The target was a BIG2 domain-containing protein from an Acidobacteriota bacterium, or possibly one domain of it. Its site combined short stretches of strand with neighbouring loops, presenting aliphatic side chains, backbone groups and several acidic residues.

Target sequence: MMRRLFLICTLALVMVGCEDGEFTPVDSPNGGGTQEVLLELTSPEPLTAGDPFTVRATVTENGEPVVLVDVDFTAVNGISESRPVIPSVVQTALILGTAETTVSTAVTDRSITVTASSGTASDVKIFTLVAR

Starting 85-residue minibinder: NSEEDEDELYDFEVIIIIKGRERRQYVEVTRSQVKLVLRQLRRYLERYKNIDDESREKIEKLIDDFEKNGPPSSPSFEIVFKEKR

The two are predicted to dock like this:
């Protein structure tokens, strides 16, 4: 099965990471775990103006994936015009804590700023588009 | 042998109902990943206090049963989180 070849998880770095036992204590007091959002491009570069592209947000807290929480996505171009993001709210997936979505672009766009937010945490990335 | 254990897959469908809106996730996991999924569901319950008491009790019982008795004979799980009214 092709999925079996993609199962890096069968080599179980996940299990080794999970074997961290009683863990390093967090130095911060109660609620010191900070939720973090990491926004990444998942479409191959270069990104062409007028073509949609995909992004993925990963939500973590204390290095652990946060699952089943909503991530809000917004996108604007270089003159702050909104661009469709569909879906605009995506729940993080079990296991990996990831949310993926698609951003539309216009042929006149040269950059898109994407914001991914979960609760009070966010990440913002600027993606450069090449002309058609 | 890891090959024998890796052939068994378990299906999880998790349904979250908040303010009448329903969200669903489906995952297909190996036996070793079932424990990870259950730990993530427990952490979700700890994080989201506004889950209906009946739903919370059912989910916690499911997690306890699995930890005590191991994987059930049925490879499919439907887990529902409902918000308090």
């Amino acid at each position: 099965m092709m999925r079996r070849l993609f199962l890096i998880c069968t080599l179980a770095l996940v299990m080794v990471g999970c074997e961290d036992g009683e863990f390093t204590p967090v130095d911060s007091p109660n609620g010191g775990g900070t939720q973090e959002v990491l926004l990444e491009l998942t479409s191959p570069e270069p990104l062409t103006a007028g073509d949609p592209f995909t992004v993925r947000a990963t939500v973590t807290e204390n290095g652990e994936p946060v699952v089943l929480v909503d991530v809000d996505f917004t996108a604007v171009n270089g003159i702050s015009e909104s661009r469709p993001v569909i879906p605009s709210v995506v729940q993080t997936a079990l296991i990996l804590g990831t949310a993926e979505t698609t951003v539309s672009t216009a042929v006149t766009d040269r950059s898109i700023t994407v914001t991914a937010s979960s609760g009070t945490a966010s990440d913002v990335k600027i993606f450069t588009l090449v002309a058609r | 042998n890891s090959e024998e254990d890796e052939d068994e897959l378990y299906d999880f469908e998790v349904i979250i109902i908040i303010k009448g809106r329903e969200r669903r996730q489906y995952v297909e996991v190996t036996r070793s990943q079932v424990k990870l999924v259950l730990r993530q569901l427990r952490r979700y319950l700890e994080r989201y206090k506004n889950i209906d008491d009946e739903s919370r009790e059912k989910i916690e019982k499911l997690i306890d049963d699995f930890e005590k008795n191991g994987p059930p004979s049925s490879p499919s799980f439907e887990i529902v989180f409902k918000e308090k009214r």

All structures and binding effects here were predicted, and none came from experiment. The starting design served as the baseline until a mutant bettered it.

The first mutation was p.Val14Met, in the binder's first strand, where valine lay against target Leu68 and Leu94. Predicted association was strongly disfavored relative to the baseline. Methionine reached the same leucines, but the binder moved, and its Gln25 lost packing against target Leu68 and Ala93. The longer side chain probably crowded the space.

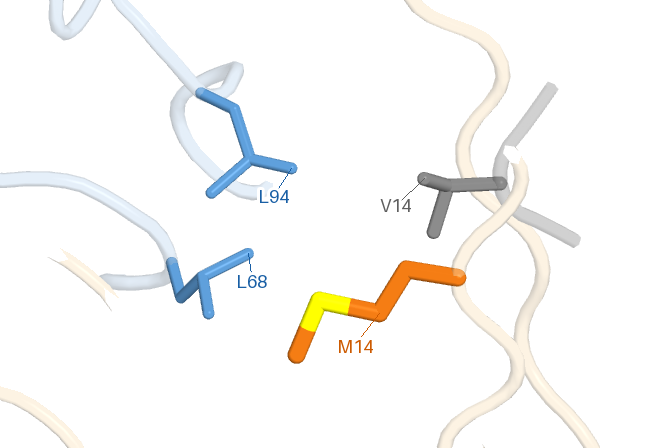
The p.Val14Met mutation beside target Leu68 and Leu94, with the old side chain gray, the new one orange and the target blue. In every panel, a dashed line is a polar contact in that particular model; the text counts only contacts that most of the models share.

Next came p.Glu4Asp, p.Val37Leu and p.Gln40Asn together. Glu4 sat in a loop with no stable contact. On the first helix, Val37 touched target Ile95, while Gln40 touched Val67 and Ile95 and hydrogen-bonded to the Ile95 backbone. The combination was a probable impairment. Leu37 additionally reached Leu94, and Asn40 bonded to the Leu94 and Ile95 backbone but no longer packed against Ile95. No single mutation could be blamed.

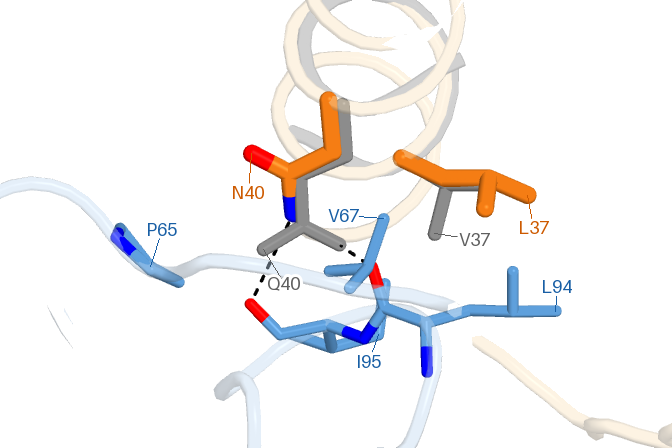
The p.Gln40Asn and p.Val37Leu mutations with target Pro65, Val67, Leu94 and Ile95.

The p.Gln25Thr mutant altered a second-strand residue that rested on target Leu68, Gln91 and Ala93 and hydrogen-bonded to Gln91 and the backbone of Thr92 and Leu94. It was likely detrimental to binding. In a shifted pose, threonine kept only the Leu68 packing and the Gln91 bond, presumably being too short to reach the backbone.

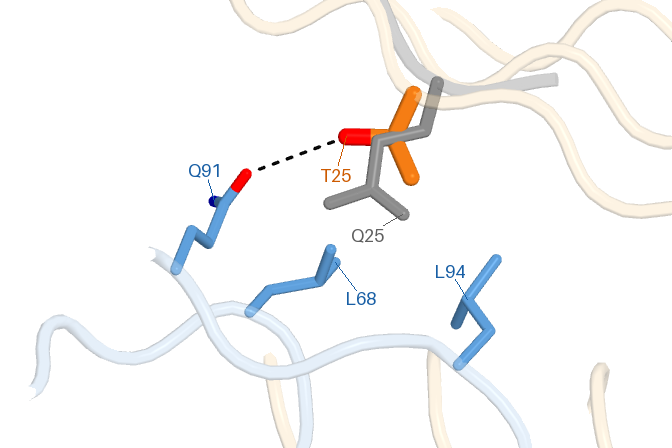
The p.Gln25Thr mutation with target Leu68, Gln91 and Leu94.

Another mutant combined p.Glu28Leu in the second strand, p.Glu60Tyr in the second helix and p.Phe81Leu in the third strand. Neither glutamate had a persistent contact, and Phe81 only grazed target Leu68. Predicted association was favored over the baseline, and all three mutations were carried forward. The new residues engaged the target no more than the old, so contacts did not explain the gain. Removing negative charge may have helped against an acidic target.

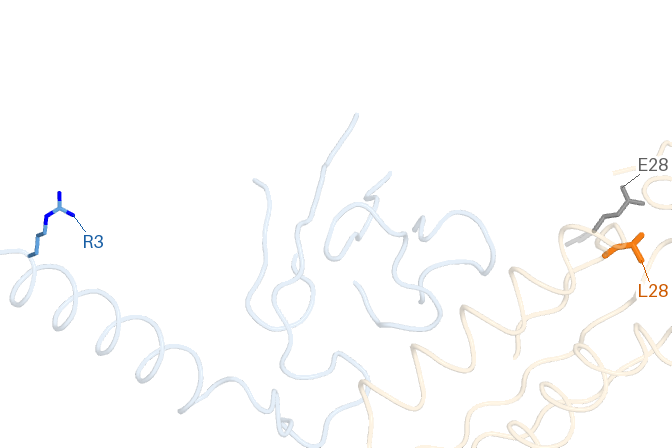
The p.Glu28Leu mutation with target Arg3.

The p.Arg24Thr mutation changed a second-strand residue with no steady hold on the target. It was a probable improvement and joined the baseline. Threonine made no lasting contact either. Its β-branched side chain suits strands and perhaps steadied the one bearing Arg23, Gln25 and Val27.

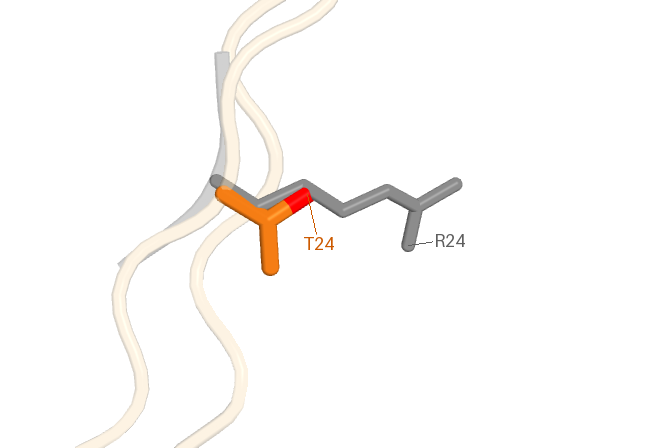
The p.Arg24Thr mutation, with no target residue close enough to draw.

Then p.Gln40Asn was tried alone, shortening the side chain that lay on target Val67 and Ile95 and bonded to the Ile95 backbone. It was likely very detrimental to binding. Asparagine again gained a backbone bond to Leu94 and lost the Ile95 packing. Along the same helix, Leu36 left Ile95, and Tyr44 and Arg47 lost the contacts they by then made with target Pro29. Glutamine's extra methylene apparently set the helix's spacing, and new packing by binder Val27, Val29 and Val37 did not compensate.

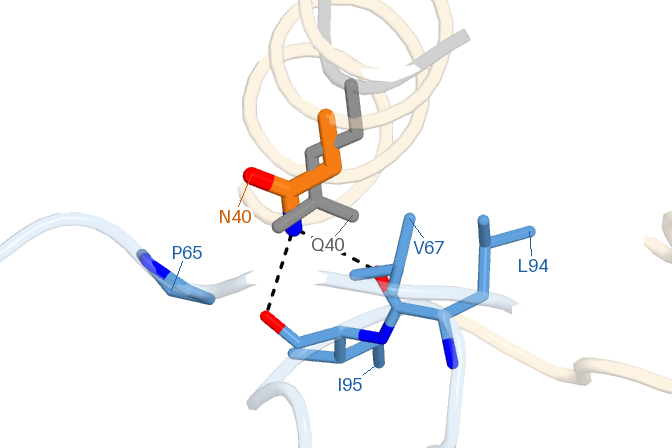
The p.Gln40Asn mutation with target Pro65, Val67, Leu94 and Ile95.

With p.Leu62Lys, the change fell on a second-helix residue that made no stable target contact. The model disfavored this mutant relative to the baseline. Lysine made none either, yet the pose moved and binder Arg47 lost its bond to the target Pro29 backbone. A charge here may have disturbed the binder's own packing.

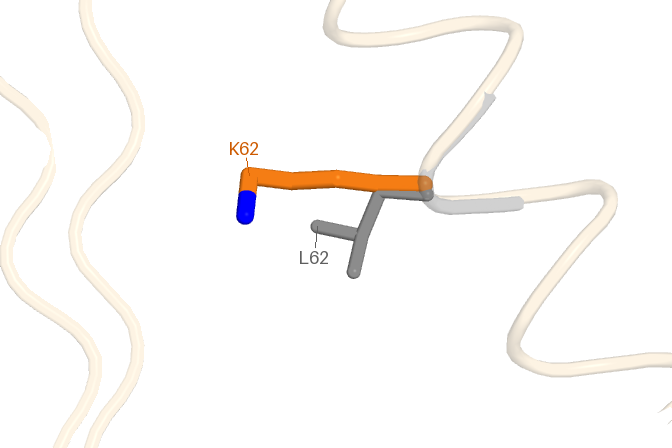
The p.Leu62Lys mutation, with no target residue close enough to draw.

The p.Lys49Pro mutation lay in the loop after the first helix, where lysine had no persistent contact. It was a probable impairment. Proline also lacked one, but the binder shifted: Tyr44 and Arg47 left target Pro29, Tyr48 left Asp27, and Arg47 paired with Glu61. Proline's constrained backbone plausibly distorted the end of the helix.

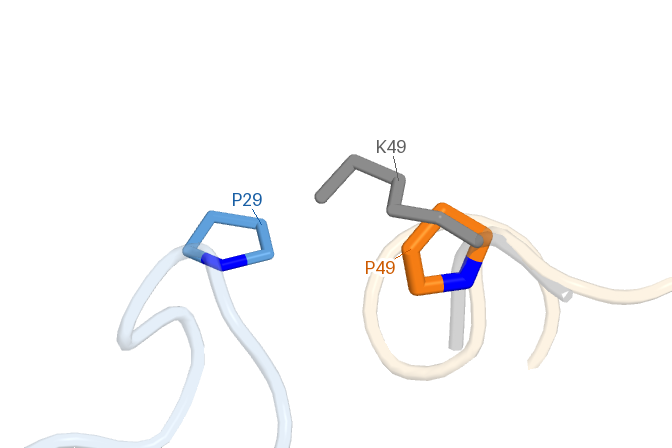
The p.Lys49Pro mutation with target Pro29.

Next door, p.Tyr48Asn replaced a ring that lay across target Asp27, Ser28 and Pro29. This was likely detrimental to binding. Asparagine held none of them, the pose changed, and binder Tyr44 and Arg47 also released Pro29. The broad aromatic face seemed to anchor this loop.

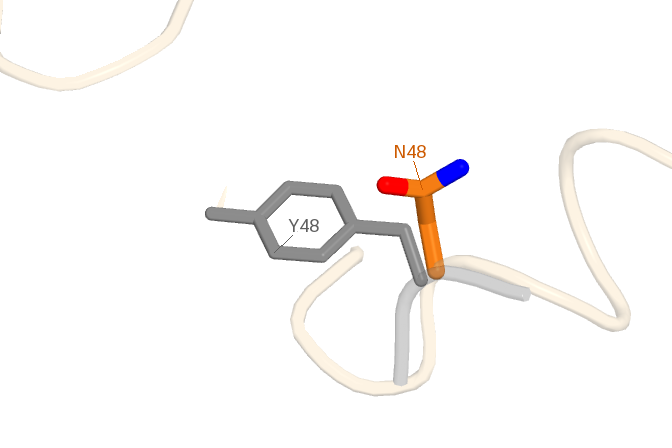
The p.Tyr48Asn mutation, with no target residue close enough to draw.

The following mutant joined p.Val27Thr, p.Gln40Asn and the reversion p.Leu81Phe. Val27 touched target Leu94, Gln40 held Val67 and Ile95, and Leu81 brushed Leu68. Predicted association fell far below the baseline. In a shifted pose, Thr27 touched Leu94 and Ile95, Phe81 stayed marginal, and the Asn40 pattern recurred, including the lost Pro29 contacts. That mutation alone could have accounted for much of the drop.

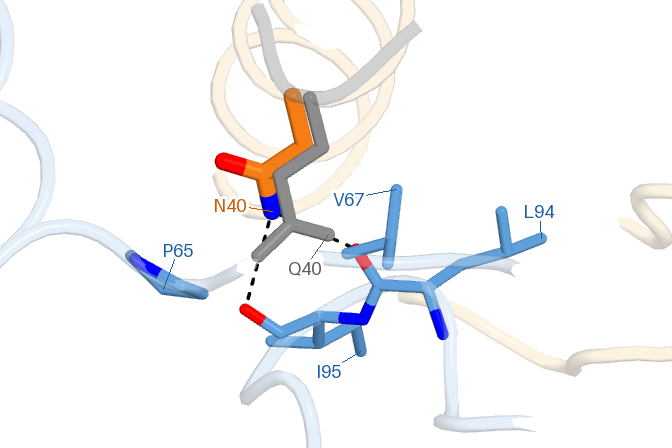
The p.Gln40Asn mutation of this combination with target Pro65, Val67, Leu94 and Ile95.

Then came p.Lys19Asp in a loop, p.Leu45Ile in the first helix and p.Lys61Arg in the second, all at positions without steady target contacts. The set was a probable severe impairment. The replacements made none either, but the binder moved, losing Gln25's packing on target Ala93 and the Tyr44 and Arg47 contacts with Pro29. Added negative charge or a β-branched residue within a helix might have contributed, though neither was isolated.

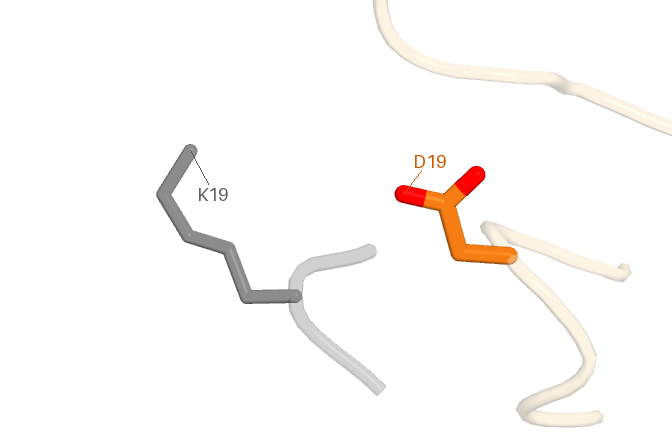
The p.Lys19Asp mutation, with no target residue close enough to draw.

The p.Arg21Tyr, p.Val27Trp and p.Leu41Phe mutant introduced aromatic rings where Arg21 had skimmed target Asp70, Val27 had rested on Leu94 and Leu41 had grazed Leu68. It was likely highly detrimental to binding. The model could not place this binder reliably, so no new contacts could be assigned. Excess bulk was a plausible cause.

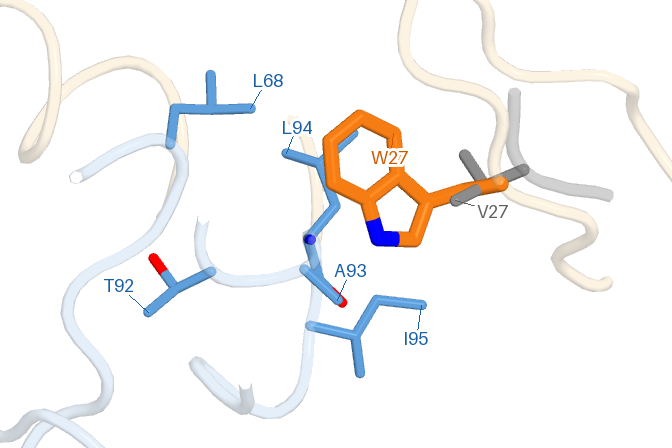
The p.Val27Trp mutation laid onto the baseline pose, with target Leu68, Thr92, Ala93, Leu94 and Ile95.

On its own, p.Val27Thr exchanged a methyl for a hydroxyl in the side chain facing target Leu94. Predicted association was weaker than the baseline's. Threonine still touched Leu94, but the pose slid, with binder Val14 trading Leu94 for Leu68 and Gln25 leaving Leu68. A polar group probably suited this hydrophobic patch poorly, despite the similar shape.

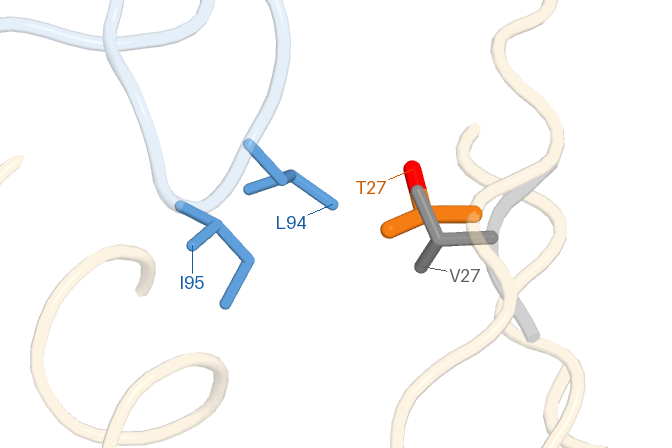
The p.Val27Thr mutation with target Leu94 and Ile95.

Along that strand, p.Arg23Gln, p.Gln25Leu and p.Val27Ala were combined. Arg23 had formed a salt bridge with target Asp70, Gln25 had bonded to Gln91 and the Thr92 and Leu94 backbone, and Val27 had covered Leu94. The result was a probable major impairment. Gln23 merely lay against Gln91, Leu25 touched Leu68 and Leu94 without hydrogen bonds, and Ala27 scarcely reached Leu94. The binder shifted and lost Pro29 contacts too, suggesting that packing could not replace the strand's polar anchors, although the effects were inseparable.

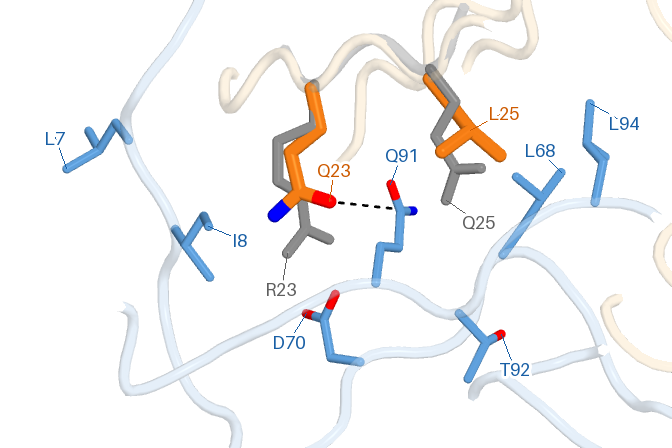
The p.Gln25Leu and p.Arg23Gln mutations with target residues including Leu68, Asp70, Gln91, Thr92 and Leu94.

Another set comprised p.Leu36Phe, p.Arg47Glu and p.Tyr48Phe. Leu36 had touched target Ile95, Arg47 had bonded to the Pro29 and Val67 backbone, and Tyr48 had covered Asp27 through Pro29. It was likely very harmful to binding, and no trustworthy pose emerged. The charge reversal was a natural but unproven suspect, since glutamate cannot donate bonds to backbone carbonyls and would have sat near target Glu61.

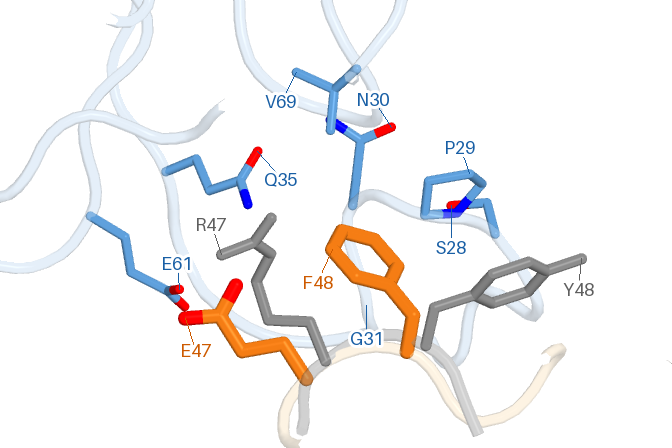
The p.Arg47Glu and p.Tyr48Phe mutations laid onto the baseline pose, with target residues including Ser28, Pro29, Glu61 and Val69.

The p.Arg47Lys mutation kept the charge of the residue bridging the target's Pro29 and Val67 backbone. Predicted association was disfavored relative to the baseline. Lysine instead formed a salt bridge with Glu61, the pose moved, and binder Tyr44 and Tyr48 came off Pro29. Arginine's multi-donor guanidinium group apparently mattered more than charge alone.

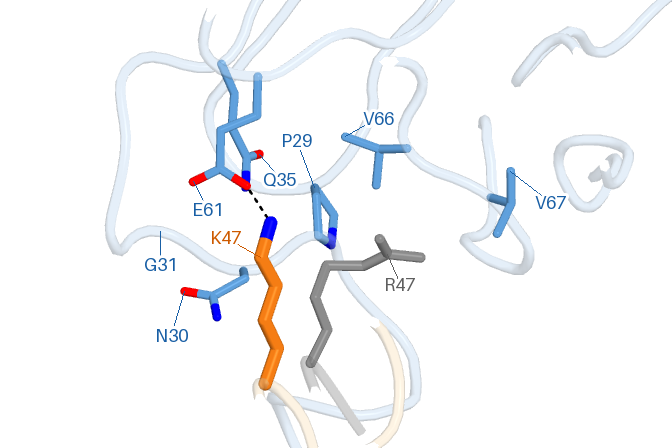
The p.Arg47Lys mutation with target residues including Pro29, Glu61, Val66 and Val67.

The best design overall carried p.Arg24Thr, p.Glu28Leu, p.Glu60Tyr and p.Phe81Leu. It had a confidently modelled interface and was predicted to bind far better than the start.

Final sequence: NSEEDEDELYDFEVIIIIKGRERTQYVLVTRSQVKLVLRQLRRYLERYKNIDDESREKIYKLIDDFEKNGPPSSPSFEIVLKEKR

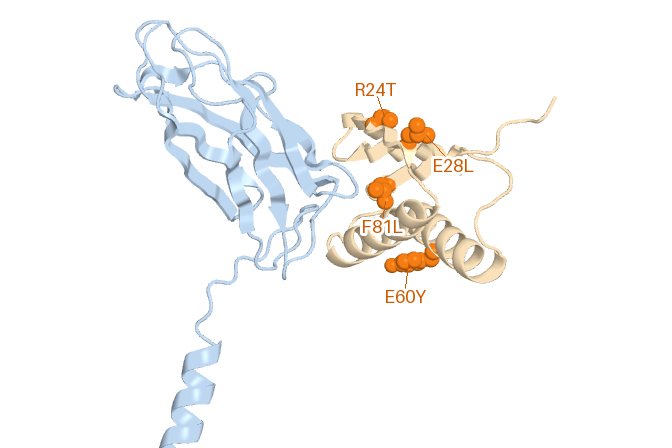
The final complex, target pale blue and binder pale orange, with side chains that differ from the start as orange spheres.

Overall, the predictions favored compact hydrophobic side chains at binder positions 14 and 27 against target Leu94, and glutamine's reach at 25 and 40, combining packing with backbone hydrogen bonds. At the Pro29 loop they favored arginine at 47 and tyrosine at 48, accompanied by Tyr44. The best model also placed binder Ile16 on Leu68, and Gln33, Leu36 and Val37 around Ile95, with salt bridges from Arg23 to Asp70 and Arg39 to Glu64, though none of these was tested alone. The predictions argued against extra bulk or polarity over the target's leucines, shorter glutamine substitutes, proline at 49 and lysine at 62. The predicted gains came from positions with little or no direct contact, leaving the anchoring side chains intact.